Designing a nanobody against a DUF2285 domain-containing protein

Target, from Sphingomonadaceae (possibly one domain of the protein): MRTKLLHQAPTGSVVSYDRSHLSLYAALLDAEKAGLDWTDAARTLMGINPAAVGAEECWTSHLERARWIVRDGLGNAILAFGQRE

Starting nanobody: QVQLQESGGGLVEAGGSLRLSCLGSGLTSDYIIEGWFRQAPGKEREFVASIIVRTGSTNYADSVKGRFTISRDNAKNTVYLQMSSLKPEDTAVYYCAGTRLRSAGVWGQGTQVTVSS

Co-folded model of the target and the binder:
């Protein structure tokens, strides 16, 4: 099932959007490590037109979220996703 | 059925080294990100290191950078934390944990590391 891509990634505590996009976050970090140009990565990984208004902001916000998720945010993500009532 | 099992904890002198292992068991190896956390008595659990399973890309807390190394053996479904230049402030229960593609995240039960001066 396709998940909706927000124009800007969430900020603050981990939310359900982050769980739905963990694979995207990992792929963005892989692209960054590989030195891929953001326009190629945005097109292939996010399915957005890099020439569209707001595309670079969409890319940047998701990459920043991904960076947080694998460091300071990882504990929050694991705890939030692992907890059920 | 899905579990993470830590091992390798113990008592070590300051300046020493220790390697922790975290064996993933259960039905699937669909972890996206795995990591190590630690919790000292009276403190909140804190991030130590993480690894992106697919590529091996690593991330570290500033307090351990240069001293700890996270790695993963995908064939054995095992993640490691090599700790060196250990300090008393590294004393904590160390937990491994992972996010998964289609399921809730998983935490291990923890292994005690005690660094004596």
């Amino acid at each position: 099932m396709r998940t909706k891509l927000l124009h800007q990634a969430p900020t603050g505590s981990v939310v359900s959007y982050d769980r739905s996009h963990l694979s995207l976050y990992a792929a963005l970090l892989d692209a960054e490590k590989a030195g891929l140009d953001w326009t190629d990565a945005a097109r292939t990984l996010m399915g957005i037109n890099p020439a569209a208004v707001g595309a670079e902001e969409c890319w940047t916000s998701h990459l920043e979220r991904a960076r947080w998720i694998v460091r300071d945010g990882l504990g929050n993500a694991i705890l939030a996703f692992g907890q059920r009532e | 059925q899905v579990q993470l099992q830590e091992s390798g904890g113990g008592l070590v002198e300051a300046g020493g080294s220790l390697r922790l292992s975290c064996l993933g068991s259960g039905l699937t190896s669909d972890y996206i990100i795995e990591g190590w956390f630690r919790q000292a008595p009276g403190k909140e659990r804190e991030f130590v290191a993480s690894i992106i399973v697919r590529t091996g890309s690593t991330n570290y807390a500033d307090s351990v950078k240069g001293r700890f190394t996270i790695s993963r053996d995908n064939a054995k479904n095992t993640v490691y934390l090599q700790m060196s230049s250990l300090k008393p402030e590294d004393t904590a229960v160390y937990y491994c944990a992972g996010t998964r593609l289609r399921s809730a995240g998983v935490w291990g039960q923890g292994t005690q590391v005690t660094v004596s001066s």

The site is largely helical. Target Leu22, Ala26, Leu29, Val70, Leu74 and Ile78 offer hydrophobic surface, alongside charged Asp30, Lys33 and Arg71. The nanobody meets it with all three CDR loops and part of its framework. Numbering is sequential along each chain, with no antibody scheme.

Every structure and outcome here is computed rather than measured. Each trial mutates the nanobody and is compared with the working design, the best so far.

1. Q: Thr99 in CDR3 rests against target Ile78. What does T99Y do?

A: Predicted affinity decreases sharply, and no reliable binding pose emerges. The aromatic ring is probably too large for the space beside the target helix. Thr99 stays.

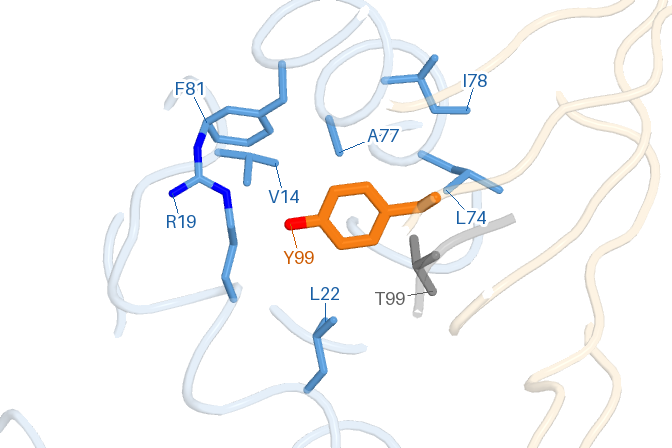
T99Y near target Leu22, Ile78 and Phe81, with the old side chain gray, the new one orange and target residues blue. Each close-up shows one of several predicted models, with close polar atoms joined by dashes; the text goes by what most predictions agree on, which may be fewer bonds.

2. Q: Ser50 in CDR2 hydrogen-bonds to the backbone of target Val70, while Ala104 in CDR3 grazes target Phe81 and Gly82. How do S50R and A104Q fare together?

A: The pair ranks much lower, cannot be placed confidently and is dropped. Arginine may be too long to replace serine's short hydrogen bond, though either mutation could be responsible.

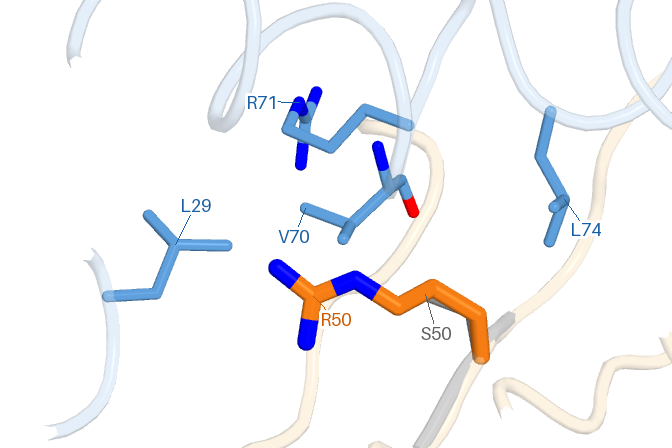
S50R near target Val70 and Arg71, with the variant laid onto the earlier pose.

3. Q: What about S50V with G98V, changing the serine bonded to target Val70 and a CDR3 glycine that brushes target Ile78?

A: The predicted effect is strongly negative, leaving the pose uncertain. Valine has no hydroxyl for the hydrogen bond and may also crowd position 98, but these effects cannot be separated. Neither is kept.

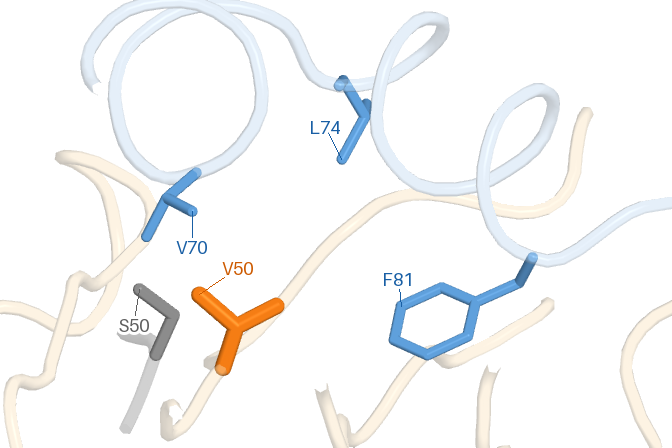
S50V near target Val70 and Leu74.

4. Q: Ile33 in CDR1 lies against target Val70 and Leu74. What follows from I33H?

A: It is expected to hurt badly, and yields no dependable pose. A flat, polar ring is probably a poor partner for these two aliphatic side chains, so Ile33 remains.

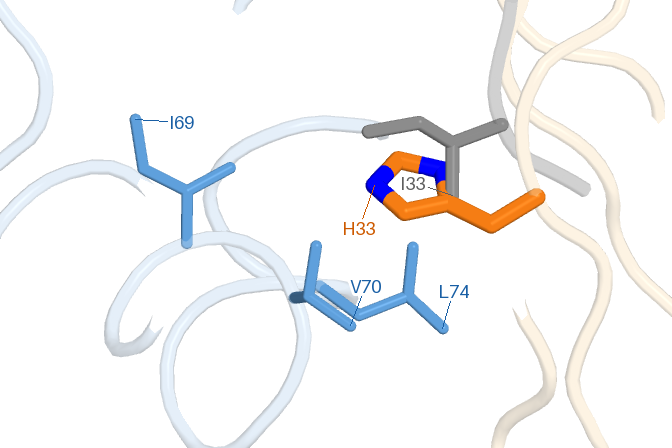
I33H near target Ile69, Val70 and Leu74.

5. Q: In CDR2, Ile52 contacts target Ala26 and Leu29, and Ser57 contacts target Lys33. What happens with I52R and S57M?

A: Predicted affinity decreases steeply, with no convincing placement, and both are discarded. Arginine would put a charge on a hydrophobic patch close to a lysine, a plausible cause, although methionine may contribute.

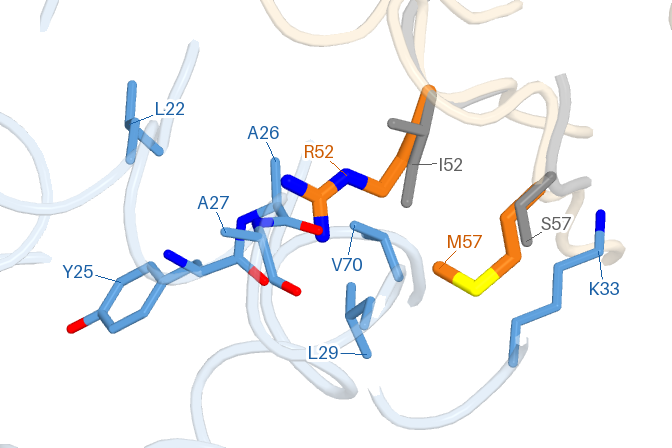
I52R and S57M near target Ala26, Leu29 and Lys33, with the variant laid onto the earlier pose.

6. Q: Arg102 and Ser103 in CDR3 make no consistent target contact. What comes of R102I with S103A?

A: The ranking is essentially unchanged, so the working design stands. Ile102 skims target Arg19 and Ala103 skims target Phe81, while framework Trp107 loses contact with target Gly75. Such glancing contacts apparently add little.

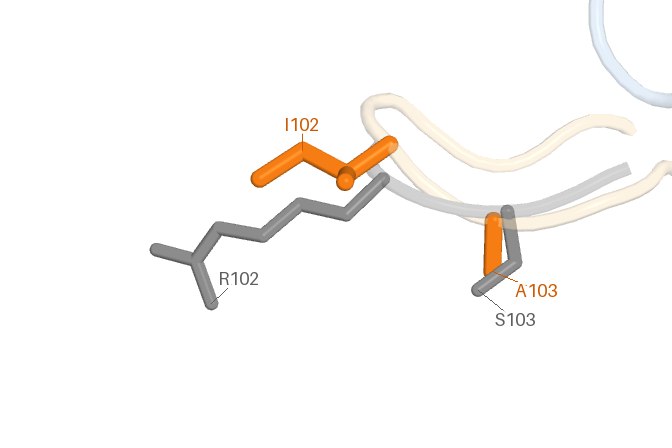
R102I and S103A, with the old binder laid onto the new pose and no target residue close enough to draw.

7. Q: Gly105 in CDR3 lightly touches target Ile78, Phe81 and Gly82. What is the effect of G105Y?

A: The variant ranks far lower and lacks a trustworthy pose. Glycine probably lets the loop lie close to the helix, where a ring would not fit. Gly105 stays.

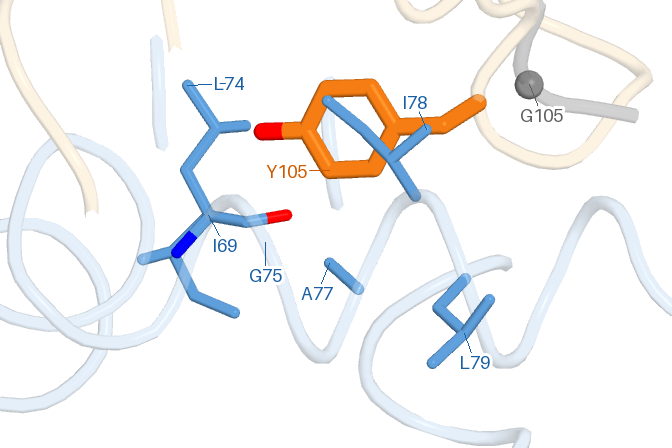
G105Y near target Leu74, Ile78 and Leu79, with the variant laid onto the earlier pose.

8. Q: How does S50N alone fare, replacing the serine bonded to the backbone of target Val70?

A: A large negative effect is predicted, with no settled pose, and serine is retained. Asparagine can donate hydrogen bonds, but its greater size and different geometry probably do not suit this spot.

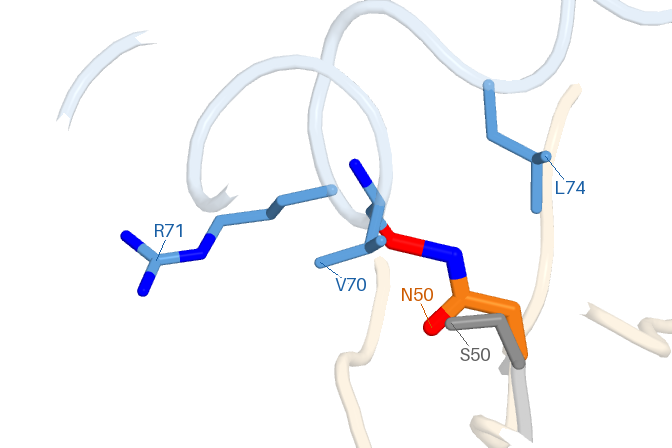
S50N near target Val70, Arg71 and Leu74.

9. Q: Ser57 sits against target Lys33. What does S57N do?

A: Predicted affinity increases, and S57N enters the working design. Asn57 keeps the Lys33 contact and adds hydrogen bonds to target Asp30 and the backbone of target Leu29. Its amide seems to reach partners that the shorter serine cannot.

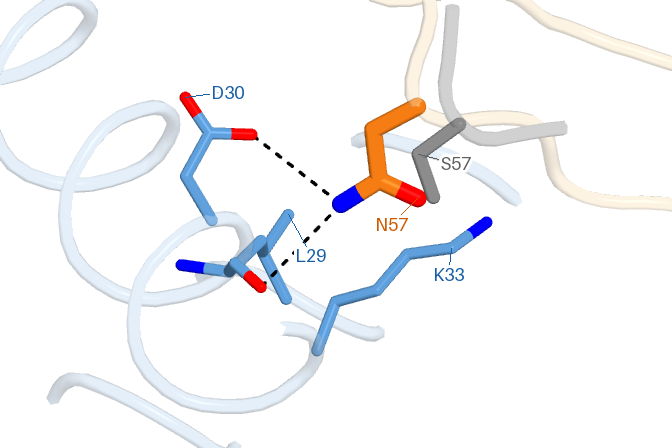
S57N near target Leu29, Asp30 and Lys33.

10. Q: Thr99 now contacts target Ala77, Ile78 and Phe81, and Gly105 grazes target Ile78, Phe81 and Gly82. What happens with T99H and G105D?

A: Together they are expected to hurt greatly, and no pose is convincing. A polar ring and a carboxylate could each disturb this close, hydrophobic contact, so the cause is unresolved. Both are dropped.

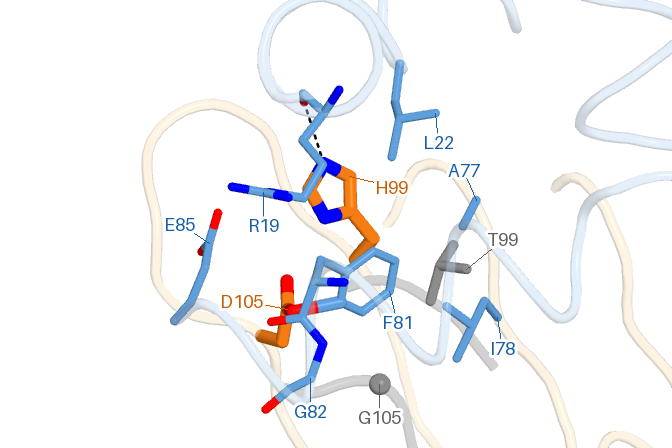
T99H and G105D near target Ala77, Ile78, Phe81 and Gly82.

11. Q: Glu34 in CDR1 has no regular contact with the target. What is the result of E34M?

A: It ranks higher and is carried forward. Met34 makes no regular contact either, so the interface does not explain the gain. This position often faces a nanobody's core, where methionine might support the loops better than a charged residue.

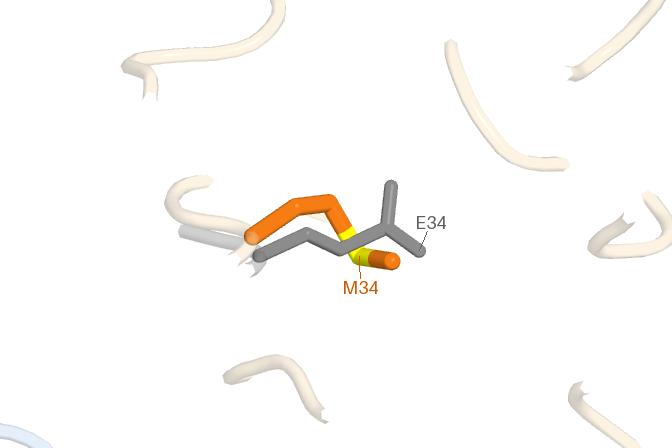
E34M, with no target residue close enough to draw.

12. Q: What follows from S50G, which removes the side chain bonded to the backbone of target Val70?

A: Predicted affinity decreases markedly and the pose becomes uncertain, so Ser50 stays. Since glycine and the larger asparagine both fare poorly alone, the position seems to need serine's hydroxyl as well as its small size.

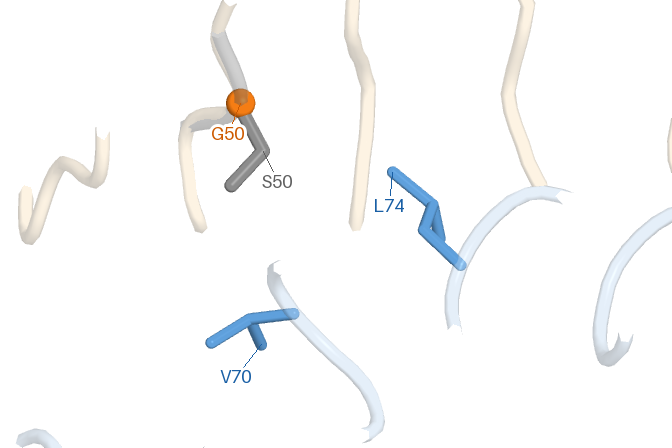
S50G near target Val70 and Leu74, with the variant laid onto the earlier pose.

13. Q: Ser103 has no consistent target contact, and Ala104 now rests on target Gly82. How do S103G and A104V fare?

A: The pair is expected to help, and both join the working design. The backbone of Gly103 hydrogen-bonds to target Arg19, Val104 meets target Gln83 and Glu85, and Trp107 gains contact with target Leu79. Glycine may let the loop turn while valine covers more surface, but neither can be credited alone.

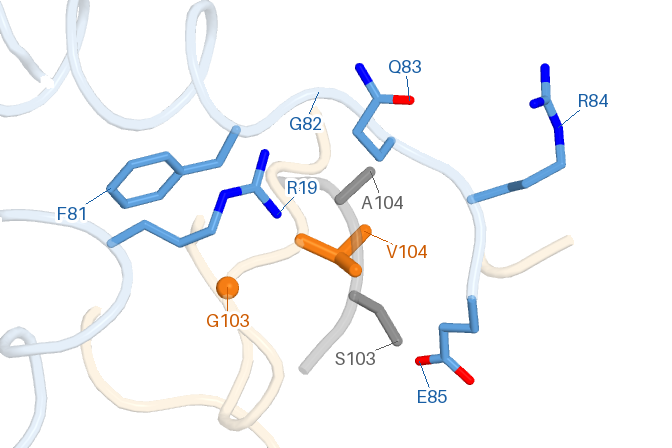
S103G and A104V near target Arg19, Gln83 and Glu85.

14. Q: Ile32 in CDR1 leans on target Leu22. What does I32Y do?

A: It ranks much lower and is set aside. Tyr32 touches target Leu22 and Ser23, and Ile52 gains target Val70. However, target Asp30 loses a salt bridge from nanobody Arg54 and the hydrogen bond from Asn57, and Thr99 loses target Leu22. The ring probably shifts the nanobody, costing more than it adds.

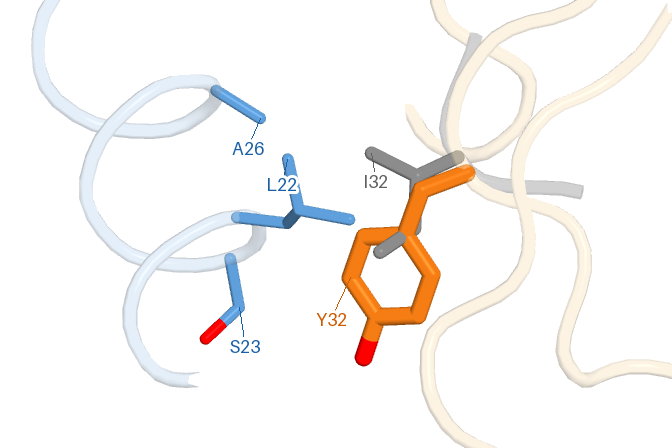
I32Y near target Leu22, Ser23 and Ala26.

15. Q: Thr28 in CDR1 makes no steady target contact, while Thr99 touches target Leu22, Ile78 and Phe81. What comes of T28I with T99I?

A: The predicted effect is about neutral, and neither is adopted. Ile28 remains out of contact. Ile99 keeps threonine's partners and adds target Ala77, while framework Phe47 loses target Val70. Position 99 seems to accept a compact, branched side chain more readily than a ring.

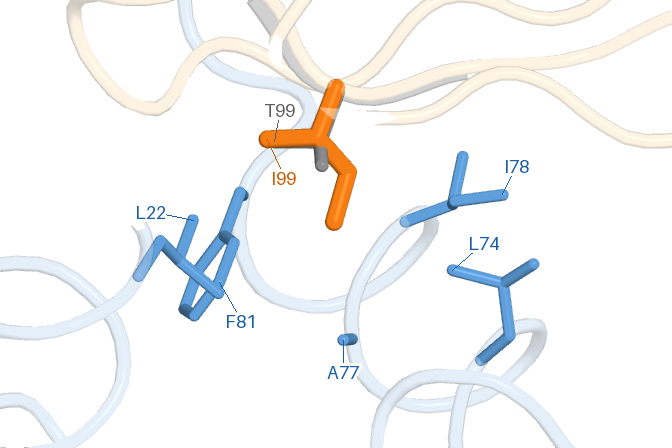
T99I near target Leu22, Ala77, Ile78 and Phe81.

16. Q: Gly98 just brushes target Ile78. What happens with G98E?

A: Predicted affinity decreases substantially, and glycine stays. Glu98 still only brushes Ile78, while Phe47 loses target Val70 and Thr99 loses target Leu22. Added bulk or charge may distort the base of CDR3, though the contacts do not settle this.

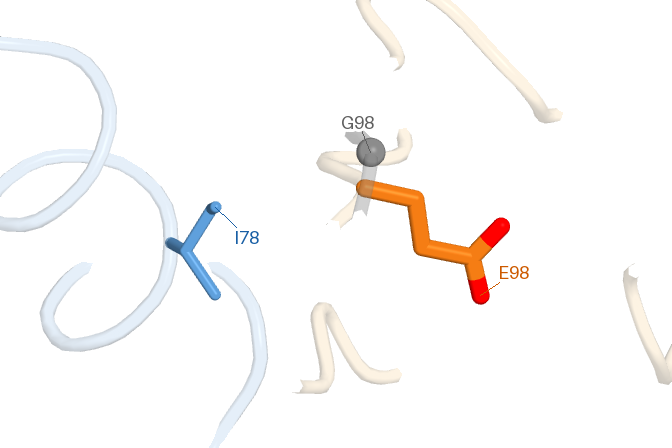
G98E near target Ile78.

The best design overall comes from trial 13 and carries E34M, S57N, S103G and A104V. It ranks far higher than the start and has a confidently predicted interface.

Final nanobody: QVQLQESGGGLVEAGGSLRLSCLGSGLTSDYIIMGWFRQAPGKEREFVASIIVRTGNTNYADSVKGRFTISRDNAKNTVYLQMSSLKPEDTAVYYCAGTRLRGVGVWGQGTQVTVSS

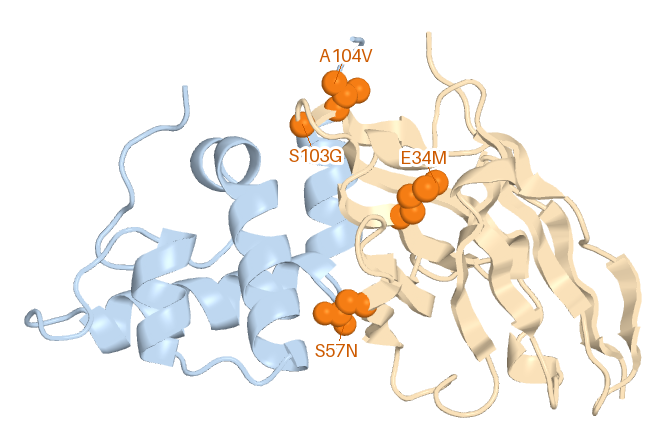
The final complex, with the target pale blue, the binder pale orange and side chains that differ from the start as orange spheres.

For this target, the predictions favor compact hydrophobic side chains on the helices: nanobody Ile32 on target Leu22, Ile33 on Val70 and Leu74, and Ile52 on Ala26 and Leu29. Nanobody Phe37, Ala97, Thr99 and Trp107 surround target Ile78, with isoleucine apparently tolerated at 99. Framework Phe47 covers target Val70 and Arg71.

They also favor precisely placed polar groups. Nanobody Ser50 bonds to the backbone of target Val70, while Arg54, Thr55 and Asn57 converge on target Asp30. In CDR3, Arg100 pairs with target Glu85, the backbones of Gly103 and Gly105 bond to target Arg19 and Phe81 respectively, and Val104 adds packing. Away from the contacts, methionine is preferred to glutamate at nanobody position 34.

The predictions argue against replacing Ser50, putting rings at nanobody positions 32, 33, 99 or 105, and enlarging Gly98. A charge at 52 is also suspect, though it appears only alongside another mutation.